Target, a DUF4214 domain-containing protein from Pseudomonas: MSQPELKRFDIVSGQVQRVYEFDDGRWESDRIEPDESYTLSGTDVLHVERDDGWLETTVYRDLEGSGTFQEISTSYIRPDQWLPDASDQALARLYMAVFDRSPDEGGFRYWDQQMDQGMPFNDVAASFINSNEFSQTYGTLNTGGFVEQLYLNVLNRTADAEGQNWWVAQLENGVLSRQEVVTGFSESAEFAALSAHSVDGFLQLVGQPVVVDNGF

Starting nanobody: QVQLVESGGGLVQAGGSLRLSCAASGSTFRIRIMGWYRQAPGKQRELVAVITNSGRTKYADSVEGRSTISSDNAKNTVYLQLSSLKPEDTAVYYCNAEGVRSSDLDKPFDYWGQGTQVTVSS

A model of the two together, with the target as the first chain:
Amino acid sequence: MSQPELKRFDIVSGQVQRVYEFDDGRWESDRIEPDESYTLSGTDVLHVERDDGWLETTVYRDLEGSGTFQEISTSYIRPDQWLPDASDQALARLYMAVFDRSPDEGGFRYWDQQMDQGMPFNDVAASFINSNEFSQTYGTLNTGGFVEQLYLNVLNRTADAEGQNWWVAQLENGVLSRQEVVTGFSESAEFAALSAHSVDGFLQLVGQPVVVDNGF
Amino acid sequence: QVQLVESGGGLVQAGGSLRLSCAASGSTFRIRIMGWYRQAPGKQRELVAVITNSGRTKYADSVEGRSTISSDNAKNTVYLQLSSLKPEDTAVYYCNAEGVRSSDLDKPFDYWGQGTQVTVSS
Repeated sequence: MSQPELKRFDIVSGQVQRVYEFDDGRWESDRIEPDESYTLSGTDVLHVERDDGWLETTVYRDLEGSGTFQEISTSYIRPDQWLPDASDQALARLYMAVFDRSPDEGGFRYWDQQMDQGMPFNDVAASFINSNEFSQTYGTLNTGGFVEQLYLNVLNRTADAEGQNWWVAQLENGVLSRQEVVTGFSESAEFAALSAHSVDGFLQLVGQPVVVDNGF
Repeated sequence: QVQLVESGGGLVQAGGSLRLSCAASGSTFRIRIMGWYRQAPGKQRELVAVITNSGRTKYADSVEGRSTISSDNAKNTVYLQLSSLKPEDTAVYYCNAEGVRSSDLDKPFDYWGQGTQVTVSS
């Protein structure tokens, strides 16, 4: 598709009843086929269809408030290969909490495979905080510095004393490990809300099959 | 809101064993640490054992080697098994649950049970 598709929708009681596409200077009704669906996600419309063994998900957004929706993202996956799940969302959040960045694809696929093979999530977190990248980025952090860095990475603010003191006490008393603290931050409802767009964006990229062979 | 209900206390002879139970109810998904503390007459409340939601455990020196803390996640219940009981183990044993609010990482909480009496006779 060299140009974005423009769509309009008749939405009744939170359900998409009719779909229109702009074609040849006109709005034409599109039939909703049995192998596709249109559903609401907030103010966006998600179009999911199955075609020749592929699952295509397209996000349409009314960018101008005009009732005309534009494609803002499309992803393609094979239903028998991979769909993002809660563990993939958790892994993406872990990268953001520890490294203050979205995952790289190679690293993400490696750790996803380790988790699929049974590695506990806290052991992944331990591997992250013991990595060369962590030490090169942050140096050696004492207990207070470690907790403060998580607040900065995850919440974009400094801790207040009550929160800081609780986390530091658990670490210094040997009750919580550093990886347990990391996963406590990365899996908080606070961070899940803040990171949702970045997580969704990354997972759409990783969910696409990697190679299109030139063999048509 | 979390409620903690202890059971399993009572009178036990020295050298015996007992198993304390603590059932948590309410908003238990935010609990990160559960455990047992005890308070003997005239003494301060002290740690006995804790377990994290990841299964890590920590024991006070006074009970290490003769105690086991465990959890049953399906029942939201934590158990403390004590063996080789001594008269100095006589205390009220309190269940504790701690964590941080998932919606506000600056807001820690802790909840306590009402306590269960353990008396070890010589």

The site was largely helical. It included a hydrophobic surface on the target (Y151, L155, W166, W167, F185), a loop carrying V175 and L176, and the charged residues R157, D160, E180 and E190. The starting nanobody approached it with all three complementarity-determining regions (CDRs). Numbering is sequential along each chain and follows no antibody scheme; binder residues discussed here are numbered 108 or lower, and target residues 122 or higher.

All structures and outcomes were computed, and nothing was measured. Each candidate was compared with the working design, the best sequence up to that point.

## Candidate 1

T28D/V100M was a better predicted binder than the starting nanobody. In CDR3, M100 kept valine's contacts with the target's W166 and W167 and also reached G163. Position 28 in CDR1 had no lasting contact before or after, so the longer hydrophobic side chain at 100 was the likelier contributor. Binder K107 lost its salt bridge to D160. Both mutations entered the working design.

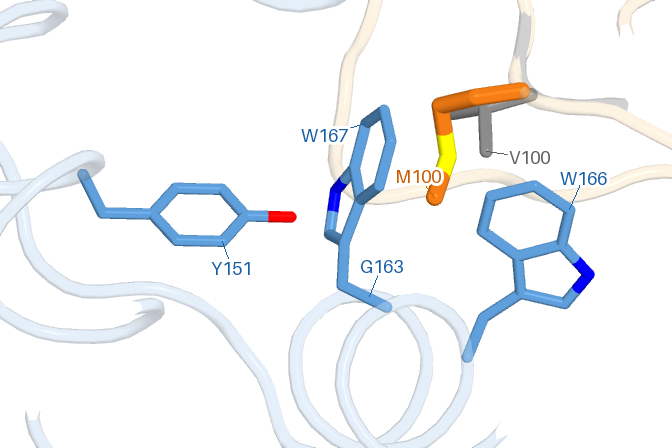
V100M is shown with the old side chain in gray, the new one in orange, and target residues Y151, G163, W166 and W167 in blue. In every panel, a dashed line is a polar contact in that particular model; the text goes by what most predictions agree on, which may be fewer bonds.

## Candidate 2

With L105I/P108H, computed binding went down sharply. At CDR3 position 105, isoleucine still lay against the target's L155 and F185 and added packing with Y151, but lost the S188 contact and a backbone hydrogen bond to E190. H108 retained proline's neighbors, E162 and W166, and hydrogen-bonded to both. Isoleucine's earlier branching or the loss of proline's rigidity may have outweighed these new bonds.

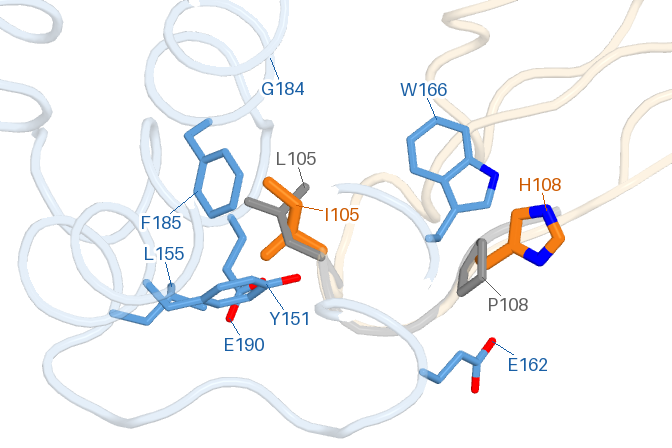
L105I/P108H is shown near target residues Y151, L155, E162, W166 and F185.

## Candidate 3

R56N/L105Q/P108D made predicted binding much weaker. The complex could not be modelled reliably, so only the former contacts were informative. In CDR2, R56 had formed a salt bridge with the target's E180, which neutral asparagine cannot do. The other mutations put a polar amide in place of a leucine that met L155 and F185, and an acid where proline had adjoined the acidic E162. Any of the three could have been responsible.

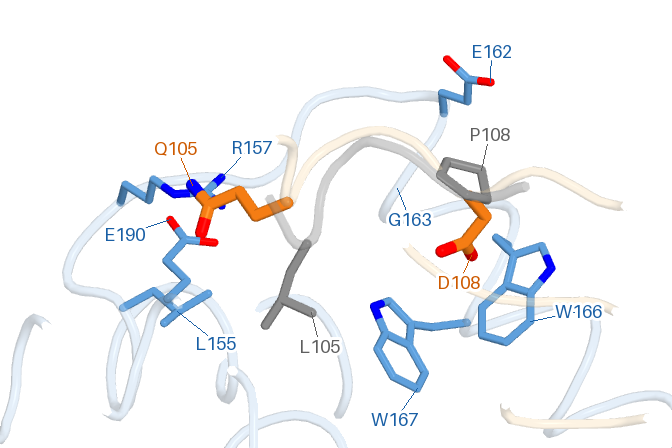
L105Q/P108D is overlaid on the earlier design's pose, near target residues L155, E162, W166 and W167.

## Candidate 4

Predicted affinity decreased greatly with I33H/T52G/L105F, and the binder's placement was again uncertain. I33 in CDR1 had rested against the target's W166, Q170, V175 and L176, a mostly nonpolar patch that may not suit histidine. Glycine removed the CDR2 side chain that had touched L176 and hydrogen-bonded to E180, while phenylalanine may have been too bulky at 105.

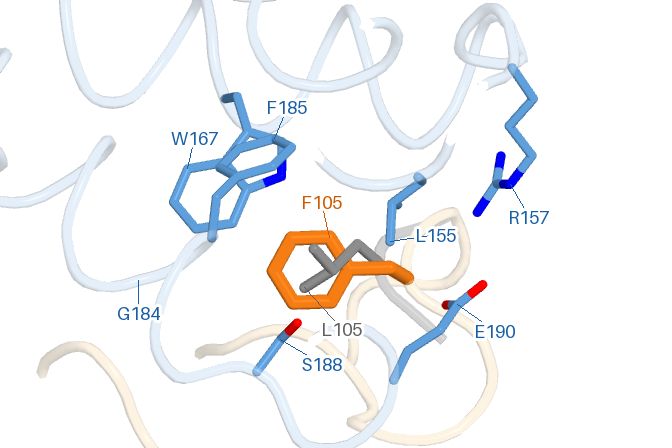
L105F is shown among target residues L155, W167, F185 and S188.

## Candidate 5

Computed binding went up with R32Y/K58L/E98Q. In CDR1, R32 had only grazed the target's W166, W167 and G184, whereas Y32 lay against all three and hydrogen-bonded to the G184 backbone. In CDR3, Q98 turned a marginal contact with W166 into packing and a hydrogen bond. An aromatic ring and a neutral amide plausibly suited the tryptophans better than two charged groups. L58 in CDR2 gave up lysine's hydrogen bond to the N173 backbone. All three mutations were carried forward.

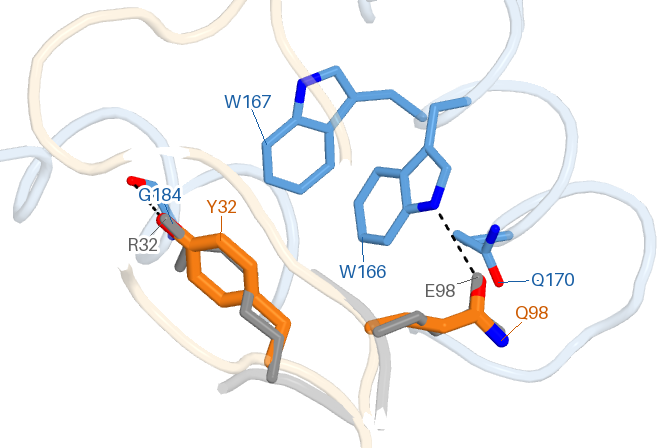
R32Y/E98Q is shown with target residues W166, W167, Q170 and G184.

## Candidate 6

M100Q/D104Y/L105P was a far poorer predicted binder. Q100 still met the target's tryptophans, though with a more polar side chain, and Y104 leaned on E190 in place of a potentially repulsive aspartate. P105 kept leucine's packing partners but traded backbone hydrogen bonds to Y151 and E190 for one to W167. Proline lacks an amide hydrogen and restricts the backbone, which may have strained CDR3.

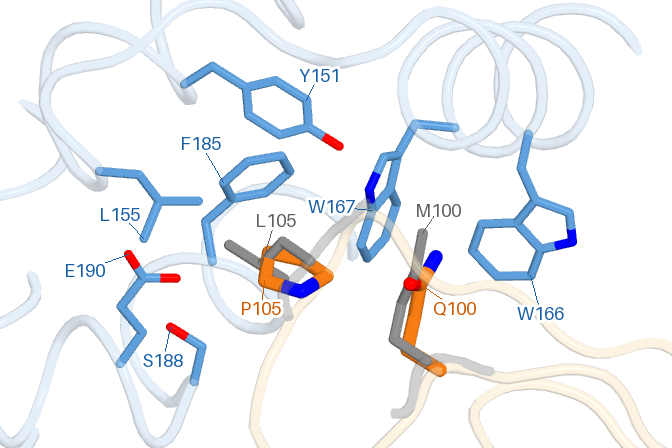
M100Q/L105P is shown with target residues Y151, L155, W166, W167 and F185.

## Candidate 7

R30S/Y32L/D104N left predicted affinity essentially unchanged. In CDR1, S30 lost arginine's hydrogen bond to the target's E187 backbone, and L32 kept both tryptophan contacts but lost G184. N104 removed a negative charge near E190, and binder S102 regained a backbone hydrogen bond to that residue. Gains and losses may have cancelled. The working design was retained.

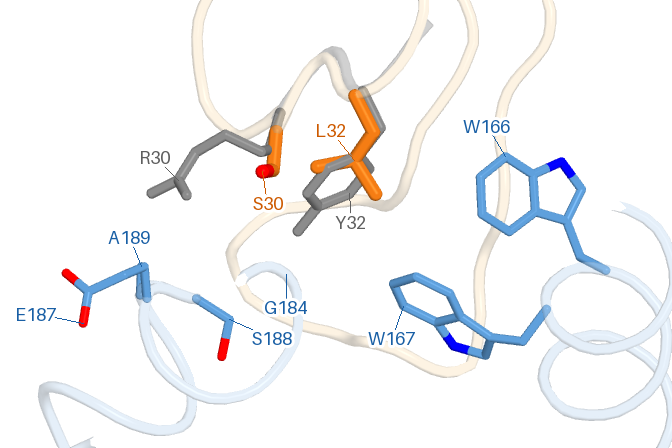
R30S/Y32L is shown near target residues W166, W167, G184 and E187.

## Candidate 8

Predicted binding was much weaker with M100A/D104S. Alanine was too short to maintain methionine's contacts with the target's W166 and W167, and S104 only brushed E190. Uncovering the tryptophans was the most evident explanation, although a cost from serine could not be excluded.

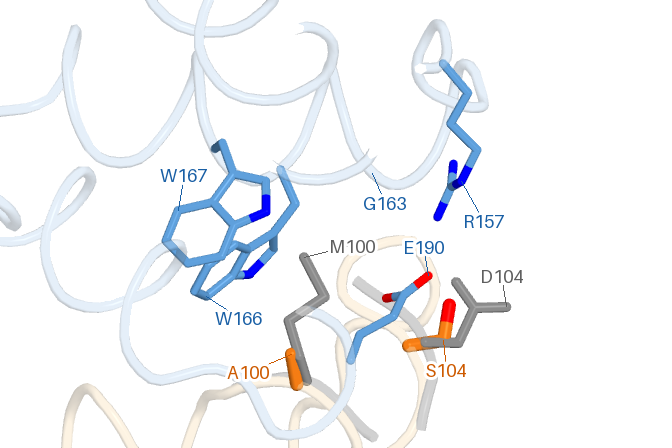
M100A/D104S is shown with target residues W166, W167 and E190.

## Candidate 9

D28T/Y32R/Q98E restored three starting residues, and computed binding went down steeply. R32 touched the target's W167 and G184 but lacked tyrosine's W166 contact and its hydrogen bond to G184. E98 still hydrogen-bonded to W166 without packing against it, and position 28 remained away from the target. Because L58 was still present, the result suggested that positions 32 and 98, together or singly, accounted for the gain in candidate 5.

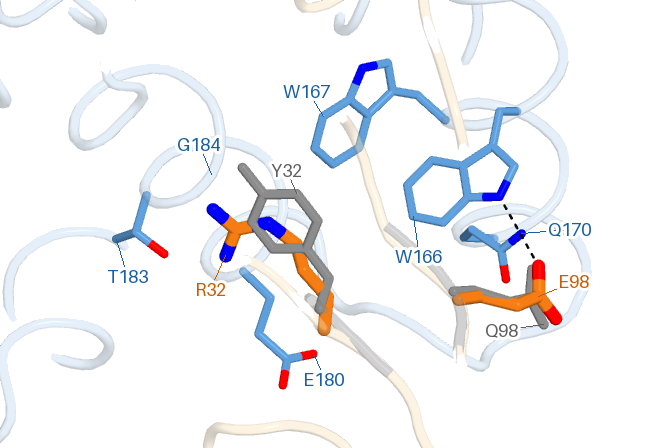
Y32R/Q98E is shown with target residues W166, W167, Q170 and G184.

## Candidate 10

I33L/M100V/D104S produced a large decrease in predicted affinity. L33 lost the target's Q170 while keeping W166, V175 and L176. V100 still reached both tryptophans, and S104 again made little contact with E190. These small differences did not readily explain so large a drop, though both V100 and S104 had appeared in other designs with weaker predicted binding.

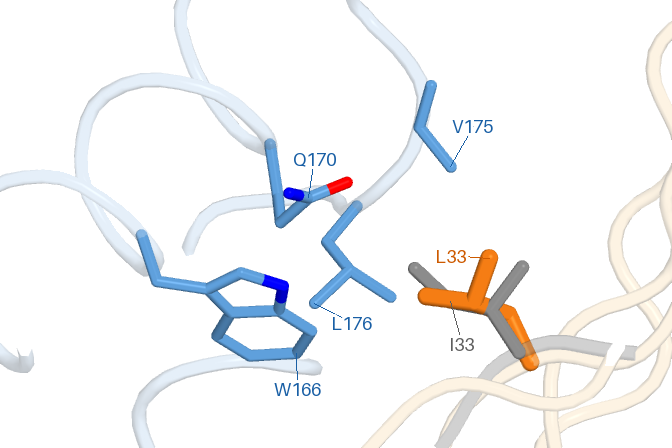
I33L is shown against target residues W166, Q170, V175 and L176.

## Candidate 11

Q98H/D106Q was a much poorer predicted binder. H98 lost glutamine's hydrogen bond and close packing with the target's W166. In CDR3, Q106 touched Y151, A159 and D160, but aspartate's salt bridge with R157 became an ordinary hydrogen bond, and its bond to the D160 backbone disappeared. Removing the like-charge pairing with D160 apparently did not make up for these losses.

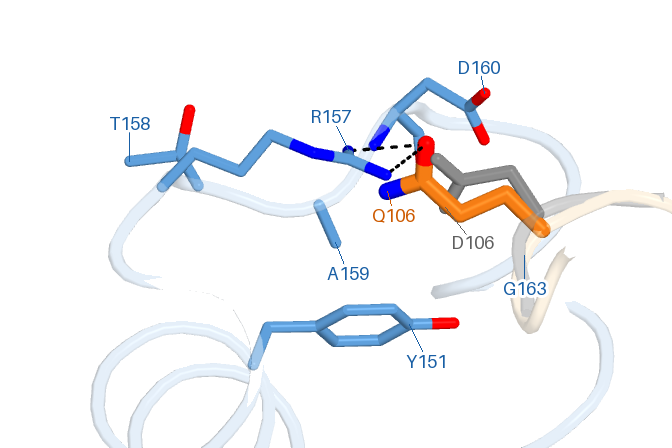
D106Q is shown near target residues Y151, R157, A159 and D160.

## Candidate 12

With Y32F/I33S/S54L, predicted binding became far weaker. F32 preserved tyrosine's packing but had no hydroxyl for the target's G184 backbone. S33 abandoned nearly the whole patch that isoleucine had covered, and in CDR2, L54 replaced hydrogen bonds to N122 and E180 with nonpolar contact. Since candidate 7 had lost the G184 bond without a net penalty, positions 33 and 54 were the likelier causes.

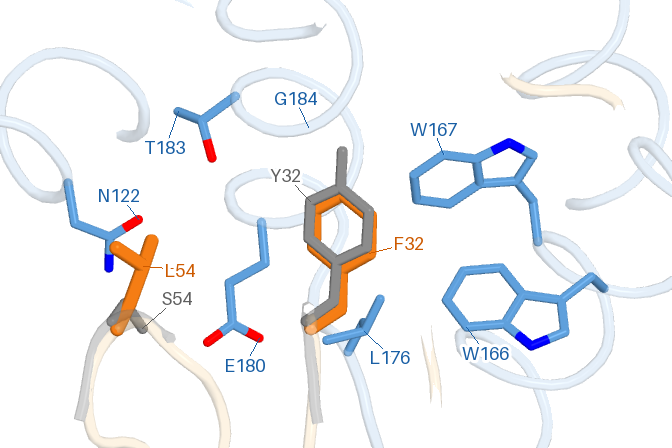
Y32F/S54L is shown with target residues N122, W166, W167, E180 and G184.

## Candidate 13

Predicted affinity decreased with Y32N/S54G/S103T. The small, polar N32 touched only the target's W166, and binder Q98 lost its hold on that tryptophan. G54 bonded to E180 through its backbone but no longer engaged N122. In CDR3, T103 was as peripheral to E190 as serine had been. Reduced coverage of the tryptophans probably contributed.

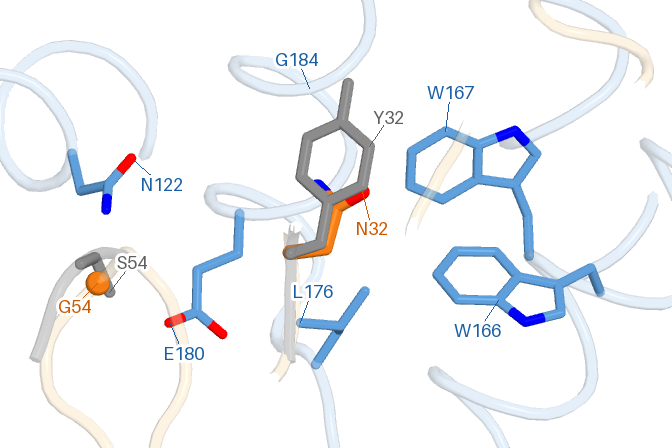
Y32N/S54G is shown near target residues N122, W166, W167 and E180.

## Candidate 14

Predicted binding was stronger with I33F/S103R/D104G. F33 met the same target residues as isoleucine (W166, Q170, V175 and L176), and its larger ring may have filled the patch more completely. R103 formed a backbone-to-backbone hydrogen bond with A189, and G104 removed the acid beside E190, so the loop also became more positive near an acidic surface. Binder L105 gained packing with W167 while losing its bond to E190, and D106 now lay near that glutamate. The three mutations, whose effects could not be separated, joined the working design.

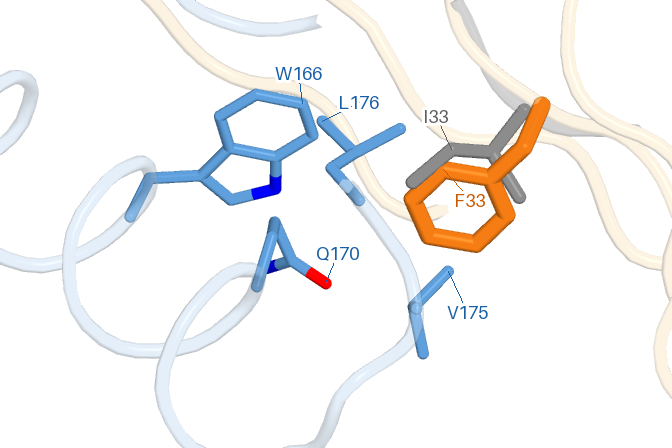
I33F is shown against target residues W166, Q170, V175 and L176.

## Candidate 15

Computed binding went down substantially with F33Y/R56L/P108I, and no dependable binding geometry emerged. Leucine could supply neither R56's salt bridge to the target's E180 nor its hydrogen bond to the V175 backbone. Tyrosine added a hydroxyl at a largely hydrophobic contact, and isoleucine replaced the rigid proline that had lain against E162 and W166. Each was a possible cause.

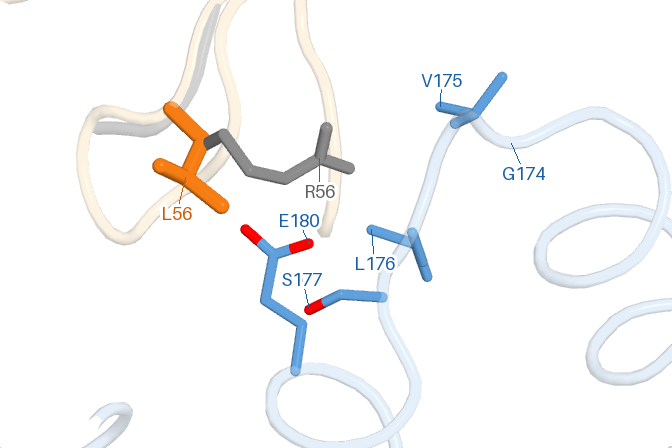
R56L is overlaid on the earlier design's pose, beside target residues G174, V175, S177 and E180.

## Candidate 16

F33I/G99D/L105I was a considerably poorer predicted binder, and its position on the target was unresolved. It withdrew the ring at 33 and introduced a charge at CDR3 position 99, where glycine had just skimmed the target's W166. It also replaced the leucine that had nestled among Y151, L155, W167, F185 and S188. As in candidate 2, isoleucine may have fitted poorly there.

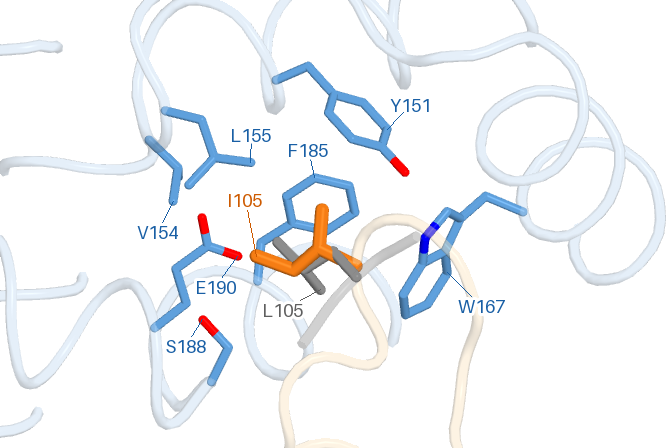
L105I is shown among target residues Y151, L155, W167, F185 and S188.

## Final design and requirements of the site

Candidate 14 was the best design overall, with far stronger predicted binding than the start and a confidently modelled interface. It carried T28D/R32Y/I33F/K58L/E98Q/V100M/S103R/D104G.

Final sequence: QVQLVESGGGLVQAGGSLRLSCAASGSDFRIYFMGWYRQAPGKQRELVAVITNSGRTLYADSVEGRSTISSDNAKNTVYLQLSSLKPEDTAVYYCNAQGMRSRGLDKPFDYWGQGTQVTVSS

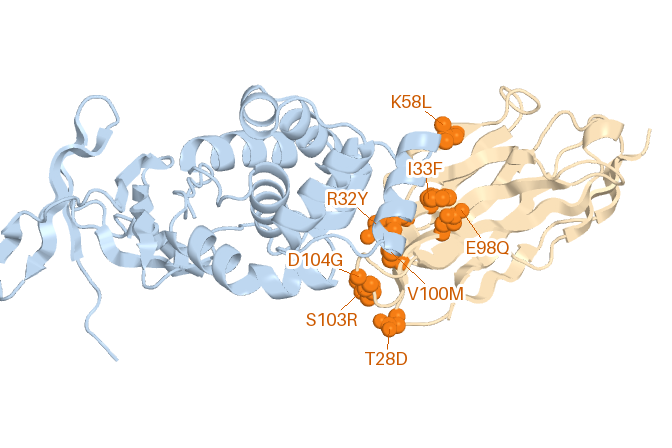
The final complex is shown with the target in pale blue, the binder in pale orange and the side chains that differ from the start as orange spheres.

Because mutations were always combined, preferences at single positions were inferred. The predictions favored covering the target's W166 and W167 with uncharged side chains: tyrosine or possibly leucine at binder position 32, glutamine at 98 and methionine at 100. They favored phenylalanine at 33, between W166 and the V175/L176 loop, leucine at 105 against Y151, L155 and F185, and proline at 108 against E162 and W166. Around this core they favored polar partners, with T52, S54 and R56 meeting the target's E180, and D106 pairing with R157. The best design also had arginine at 103 and glycine at 104, near E190, although removing the acid at 104 did not guarantee a gain.

The changes to avoid, according to the predictions, were small or more polar residues at 33 and 100, a return to charged residues at 32 and 98, and loss of the salt bridges from R56 and D106. Every candidate that replaced L105 or P108 was a far poorer predicted binder, even when the substitution was conservative.